Nanobody variants against a barstar family protein

The surface covered by the binder was a largely hydrophobic patch of β-strands, bordered by charged side chains, on a barstar family protein from a Clostridiales bacterium. The binder was a 126-residue nanobody. All structures and effects on binding described here were computed, not measured.

Target sequence: MNIYLLDGKDMTNRDEAYRVIAREMNLPEWFGNNLDALYDCLSEQSKDTAVIFVNTAIAEENLGEYSEKMLACFRDAAQECGYFFKEKR

Starting binder: QVQLQESGGGLVQAGGSLRLSCAASGNGFVFIARGWYRQAPGKERELVASISIGRPPEYADSVKGRFTISRDNAKNTVYLQMNSLKPEDTAVYYCAALALRVTPDGRFGDYLYDYWGQGTQVTVSS

The two are predicted to dock like this:
Amino acid sequence: MNIYLLDGKDMTNRDEAYRVIAREMNLPEWFGNNLDALYDCLSEQSKDTAVIFVNTAIAEENLGEYSEKMLACFRDAAQECGYFFKEKR
Amino acid sequence: QVQLQESGGGLVQAGGSLRLSCAASGNGFVFIARGWYRQAPGKERELVASISIGRPPEYADSVKGRFTISRDNAKNTVYLQMNSLKPEDTAVYYCAALALRVTPDGRFGDYLYDYWGQGTQVTVSS
């Protein structure tokens, strides 16, 4: 059972957001810092995974519209793979 | 369903100490985060300290070095040790938890739950 907590307070810009995600979710060193690479890694998670993304309002302040594209990746991957994802502002 | 019960509030002179306790009851949940918030009259509720899965404890800048959050898993209780109290620490302190339901077979439920205690008054006299 894998539980990952992502905090938007740590995501001051696009590069930092990917660094936080890669660190917290133990993504491989070759992880590309883009939405396609993100979706691919999120789609490899097992069904007994839970991802909780808090302070998404702060992430939105820092990343603008890009934060919604990232959140869409999380929602879509979790729905496709059948694991838990929840966001909190 | 989780219930949170605070205790340990009261009146104390500036420079003094208090220890707040928050006992959680209920089963079938995993706590993602547990923490303490406070609200002074005429002010918005603010985070004081928290313990979260996979992260070190976090503190508001105004309490760093004076307050310590800890937990006792056997008692399902979270504590806030408050040292070197100041009049500006006067507030109602709320225990809060972010919880995820887990079924007996180890699967997660559909919701992330916010639970709050009733609050306990801390008053620091000068």

Numbering runs sequentially along each chain rather than by an antibody scheme. Each variant was made from, and compared with, the baseline, meaning the best design up to that point.

1. Were the binder to take on Ser52Asn and Glu58Gln in CDR2 with Leu112Phe in CDR3, the predicted result would be a loss of binding. Ser52 had grazed the target's Leu5, Glu58 had paired with its Lys9, and Leu112 had packed against its Ile52, Lys86 and Lys88. The variant had no reliable pose, and no single edit could be blamed.

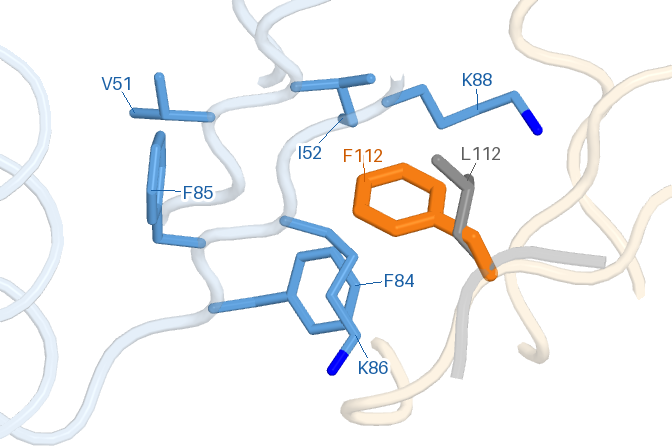
Leu112Phe overlaid on the earlier pose near target Ile52, Lys86 and Lys88, with the old side chain gray, the new one orange and target residues blue. These views use one predicted model apiece and draw its polar contacts as dashes; the discussion ignores those that don't recur across predictions.

2. With Arg55Lys in CDR2, predicted affinity increased. Arginine had formed salt bridges with the target's Asp10 and Glu24, but lay near its like-charged Arg23. Lysine bridged Asp7 and Asp10 instead and avoided Arg23, which probably suited this acidic spot better. The variant became the baseline.

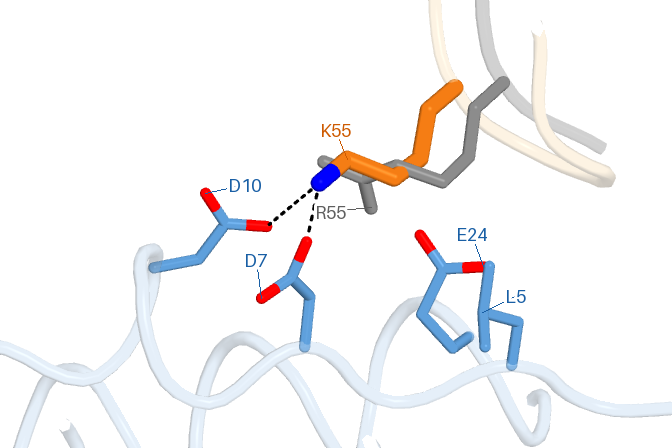
Arg55Lys with target Leu5, Asp7, Asp10 and Glu24.

3. Arg101Leu in CDR3 appeared to have essentially no effect on modelled binding. Neither side chain made lasting contact with the target, and the baseline was kept.

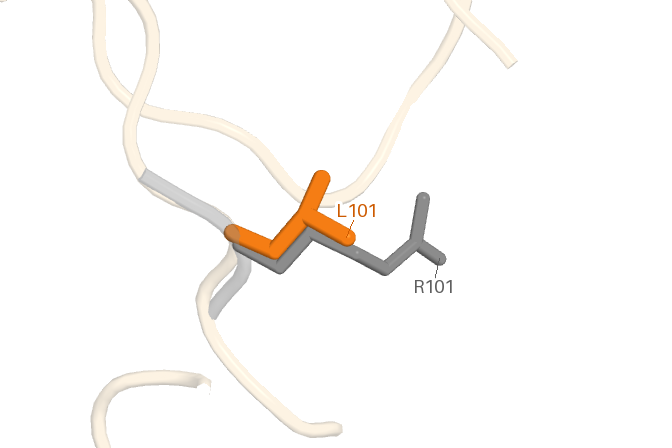
Arg101Leu, with no target residue close enough to draw.

4. Were the binder to carry Leu112Ile, predicted binding would weaken. Leucine had packed against the target's Ile52 and Lys86, whereas isoleucine lay against Lys86 and Lys88. Binder Leu100 picked up Ile52, and binder Phe108 lost the target's Thr49. Branching closer to the backbone probably fitted this hydrophobic spot less well.

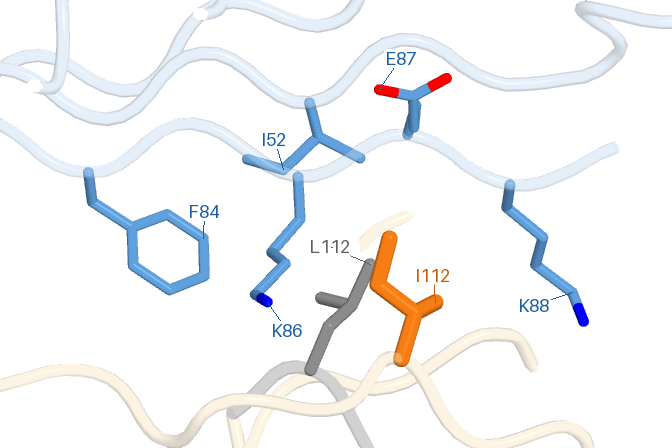
Leu112Ile with target Ile52, Lys86 and Lys88.

5. With Glu58Gln alone, predicted affinity decreased. The edit removed a negative charge near the target's Asp7 and Asp10, but reduced the salt bridge with its Lys9 to a hydrogen bond. The bridge was apparently worth more than the repulsion cost.

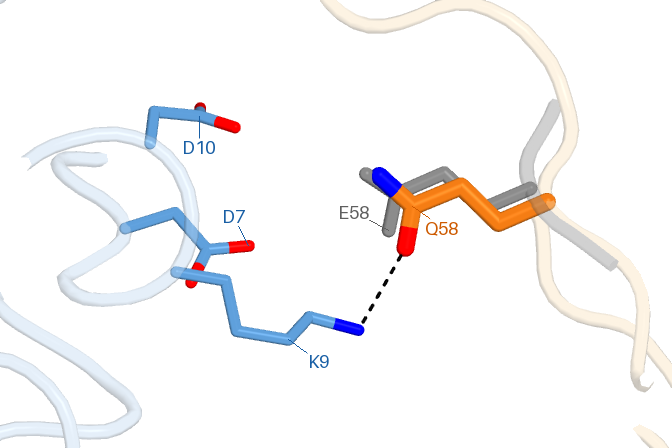
Glu58Gln with target Asp7, Lys9 and Asp10.

6. Ile53Tyr in CDR2 appeared to impair modelled binding. Isoleucine had only brushed the target's Ile3 and Leu5, and tyrosine packed against Ile3. However, binder Lys55 gave up its bridge to the target's Asp7 for one to Glu24, coming near Arg23. The bulky ring may have pushed the loop out of position.

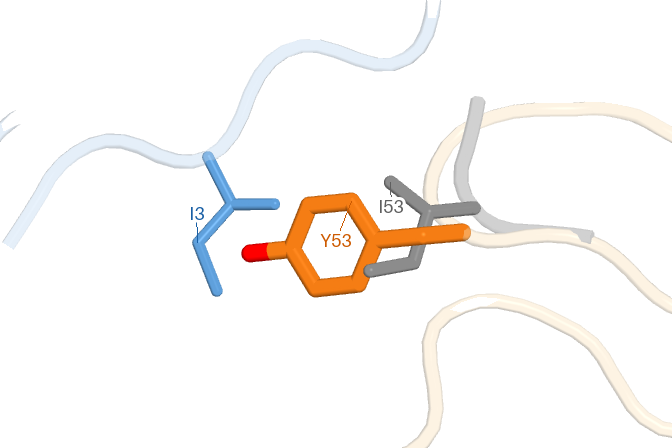
Ile53Tyr with target Ile3.

7. Were the binder to adopt Tyr111Gly in CDR3, the predicted result would be improved binding. Both residues merely skimmed the target's Phe84, so the contacts did not explain the gain. This variant became the baseline.

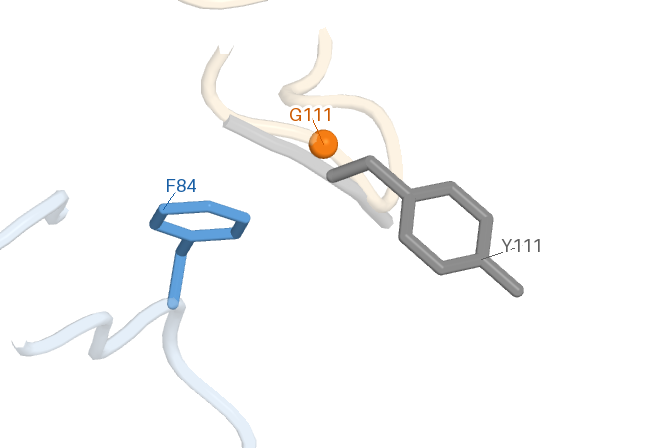
Tyr111Gly with target Phe84.

8. With Val30Ile in CDR1 and Leu100Ile and Arg101Asp in CDR3, predicted affinity rose. Ile30 packed against the target's Ile3 as valine had, Ile100 added its Ile52 to the existing Phe84 contact, and position 101 still had no steady partner. Binder Asp110 gained a backbone hydrogen bond to the target's Lys86. Fuller hydrophobic packing may have helped, but no edit was isolated. All three entered the baseline.

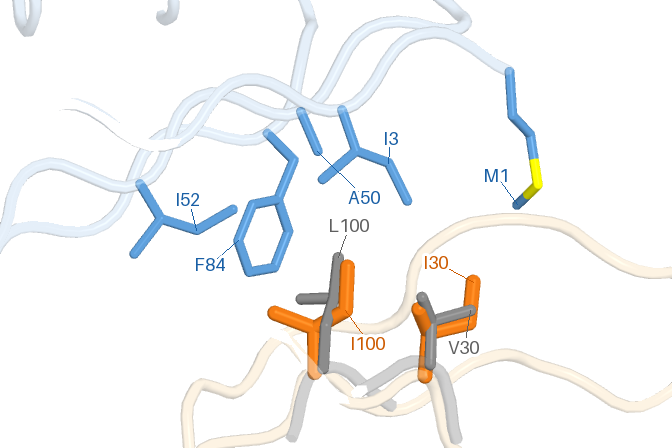
Leu100Ile and Val30Ile with target Ile3, Ile52 and Phe84.

9. The reversions Ile30Val and Lys55Arg, combined with Asp110Ser in CDR3, appeared to weaken modelled binding. Val30 hardly reached the target's Ile3, and Arg55 held its Asp10 but not Asp7. Ser110 kept the backbone hydrogen bond to the target's Lys86. The loss agreed with the earlier preference for lysine at 55, though the other edits may have contributed.

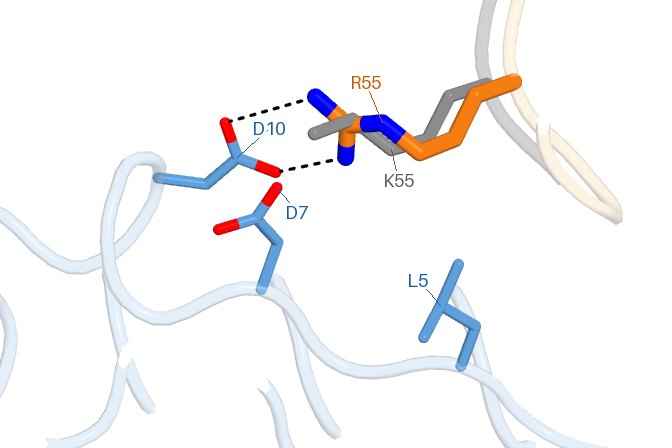
Lys55Arg with target Leu5, Asp7 and Asp10.

10. Were the binder to take on Ile32Val in CDR1 with Arg107His and Asp114Tyr in CDR3, predicted binding would suffer. Val32 still packed against the target's Leu5 and Ile52, and position 107 stayed peripheral. Tyr114 replaced a salt bridge to the target's Lys88 with packing, while binder Leu112 took over from Leu98 against that lysine. The missing charge pair was a plausible cause, but was not tested alone.

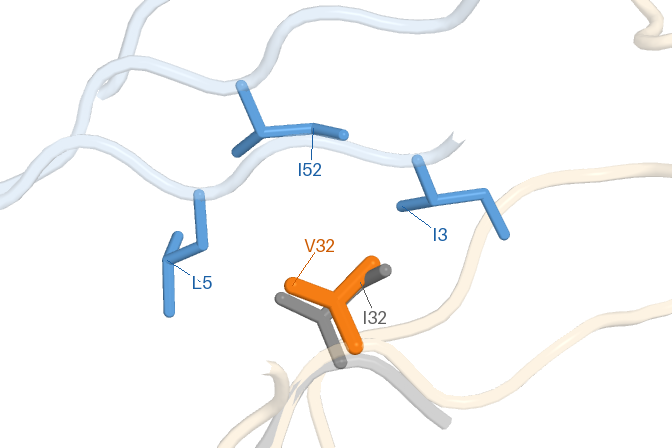
Ile32Val with target Ile3, Leu5 and Ile52.

11. With Gly54Arg in CDR2 and Phe108Ala and Leu112Glu in CDR3, predicted affinity fell sharply. Phe108 had covered the target's Met1, Ile3, Thr49, Ala50 and Phe84, of which alanine kept only Phe84. Glu112 lost leucine's packing, and the backbone bond from binder Asp110 disappeared. A new salt bridge from Arg54 to the target's Glu24 did not compensate. Stripping hydrophobic cover from the strands probably contributed.

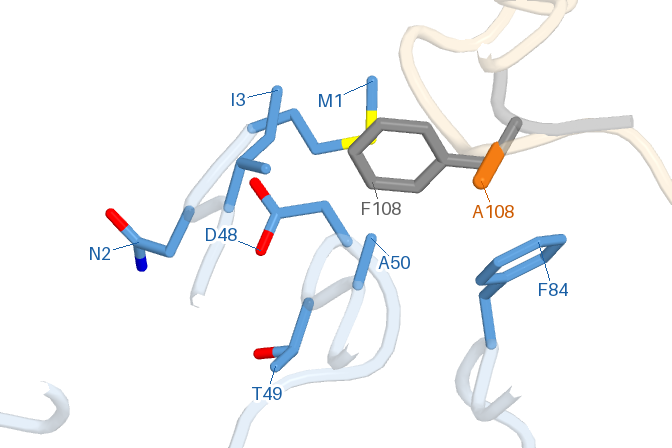
Phe108Ala with target Met1, Ile3, Thr49, Ala50 and Phe84.

12. Arg107Lys appeared to leave modelled binding about the same. Arginine had only grazed the target's Met1, and lysine made no steady contact, so little was at stake. The baseline stayed.

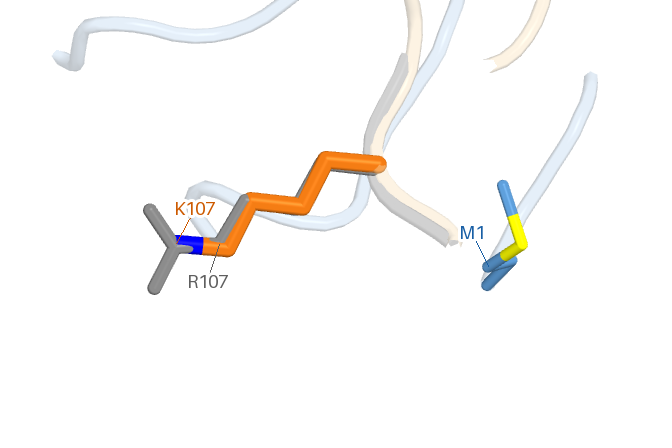
Arg107Lys with target Met1.

13. Were the binder to carry Gly54Pro, Gly111Phe and Leu112Trp, the predicted result would be a large loss of binding. The glycines had lightly touched the target, and Leu112 had packed against its Ile52 and Lys86. No dependable pose emerged. A rigid proline and two bulky rings may have distorted the loops, but their effects could not be separated.

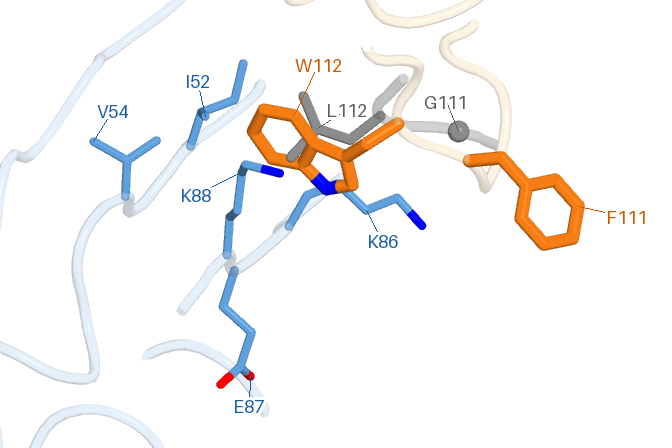
Leu112Trp and Gly111Phe with target Ile52, Lys86 and Lys88.

14. With Gly109Ala in CDR3, predicted affinity dropped. Either residue only brushed the target's Phe84, but neighbouring binder Asp110 exchanged its backbone hydrogen bond to the target's Lys86 for a salt bridge. The loop may have needed glycine's flexibility to place that backbone.

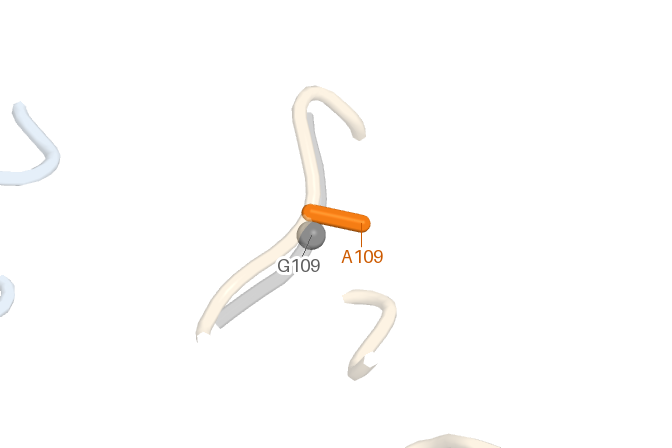
Gly109Ala, with no target residue near enough to show.

15. Gly54Arg on its own appeared to impair modelled binding. Glycine had scarcely touched the target's Glu24, whereas arginine made a salt bridge to it, hydrogen-bonded to its backbone and packed against Tyr4. Binder Ile53 also settled onto the target's Ile3 and Leu5. These added contacts did not explain the loss, which may have reflected strain in the loop.

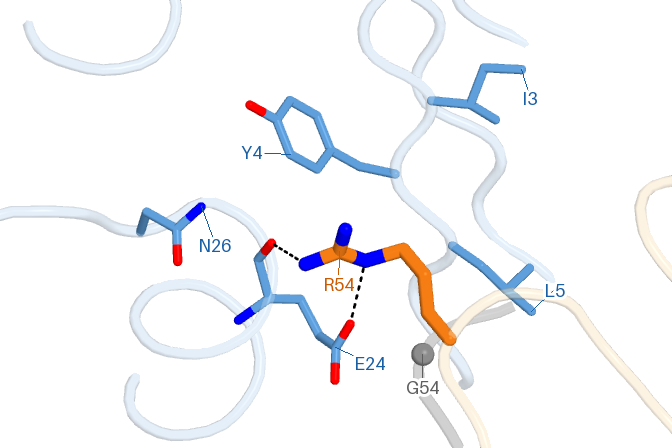
Gly54Arg with target Ile3, Tyr4, Leu5 and Glu24.

16. Were the binder to adopt Gly54Tyr, predicted binding would be far weaker. Tyrosine and binder Ile53 both packed against the target's Ile3, so extra contact again brought no benefit. Every variant replacing Gly54 had lost ground, suggesting that the loop needed glycine's small size or backbone freedom.

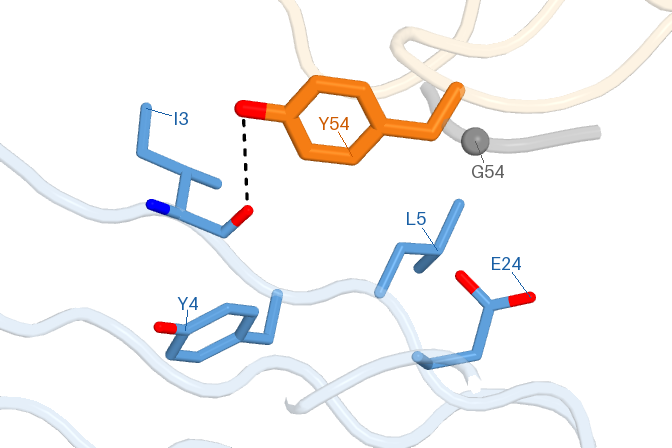
Gly54Tyr with target Ile3, Tyr4, Leu5 and Glu24.

17. With Ile53Val, predicted affinity stayed roughly level. Valine skimmed the target's Ile3 and Leu5 as isoleucine had, so a smaller aliphatic side chain seemed acceptable where tyrosine had not been. The baseline was retained.

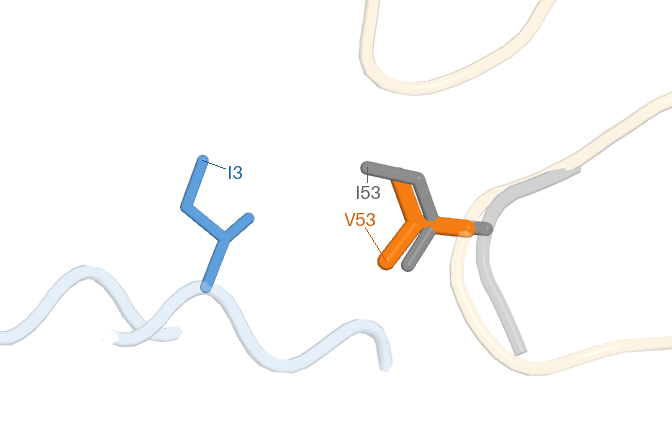
Ile53Val with target Ile3.

18. Ser52Val appeared to impair modelled binding severely. Valine packed against the target's Leu5, which serine had only grazed, but binder Lys55 lost its salt bridges to the target's Asp7 and Asp10 and turned to Glu24. The larger, branched side chain probably displaced CDR2 from the acidic spot.

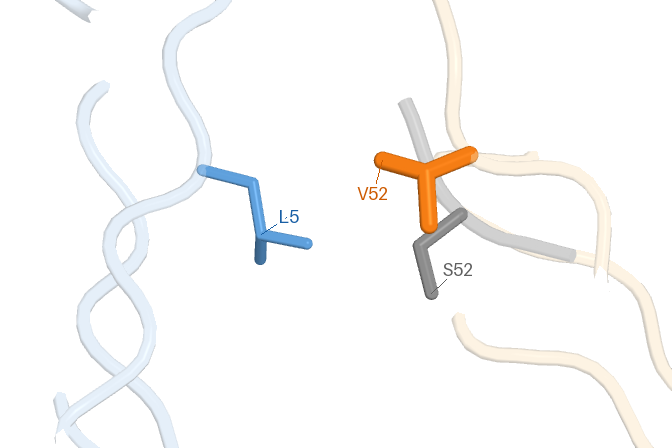
Ser52Val with target Leu5.

The best design was variant 8, carrying Val30Ile, Arg55Lys, Leu100Ile, Arg101Asp and Tyr111Gly. It had a confidently modelled interface and was predicted to bind far better than the starting nanobody.

Final binder: QVQLQESGGGLVQAGGSLRLSCAASGNGFIFIARGWYRQAPGKERELVASISIGKPPEYADSVKGRFTISRDNAKNTVYLQMNSLKPEDTAVYYCAALAIDVTPDGRFGDGLYDYWGQGTQVTVSS

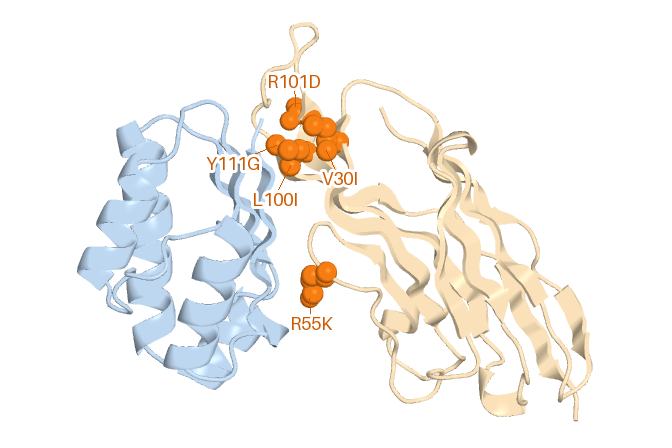
The whole final complex, with the target pale blue, the binder pale orange and side chains that differ from the start as orange spheres.

The predictions favored hydrophobic cover over the target's strands. Binder Ile30 lay on target Ile3, Ile32 on Leu5 and Ile52, and Ile100 on Ile52 and Phe84, while the large ring of Phe108 spanned the patch from Met1 to Phe84. Binder position 112, against target Ile52 and Lys86, did best with leucine.

At the rim, they favored complementary charges: lysine at binder position 55 for target Asp7 and Asp10, and glutamate at 58 for Lys9. The best design also kept binder Asp114 paired with target Lys88, Leu98 packed against that lysine, and the backbone of Asp110 bonded to Lys86.

They also favored glycine at binder positions 54, 109 and 111, serine at 52 and a modest aliphatic residue at 53, while 101 and 107 tolerated the single edits tried. The main things to avoid were neutralizing Glu58, removing hydrophobic cover, and adding bulk at 52 to 54, where new contacts came with weaker predicted binding.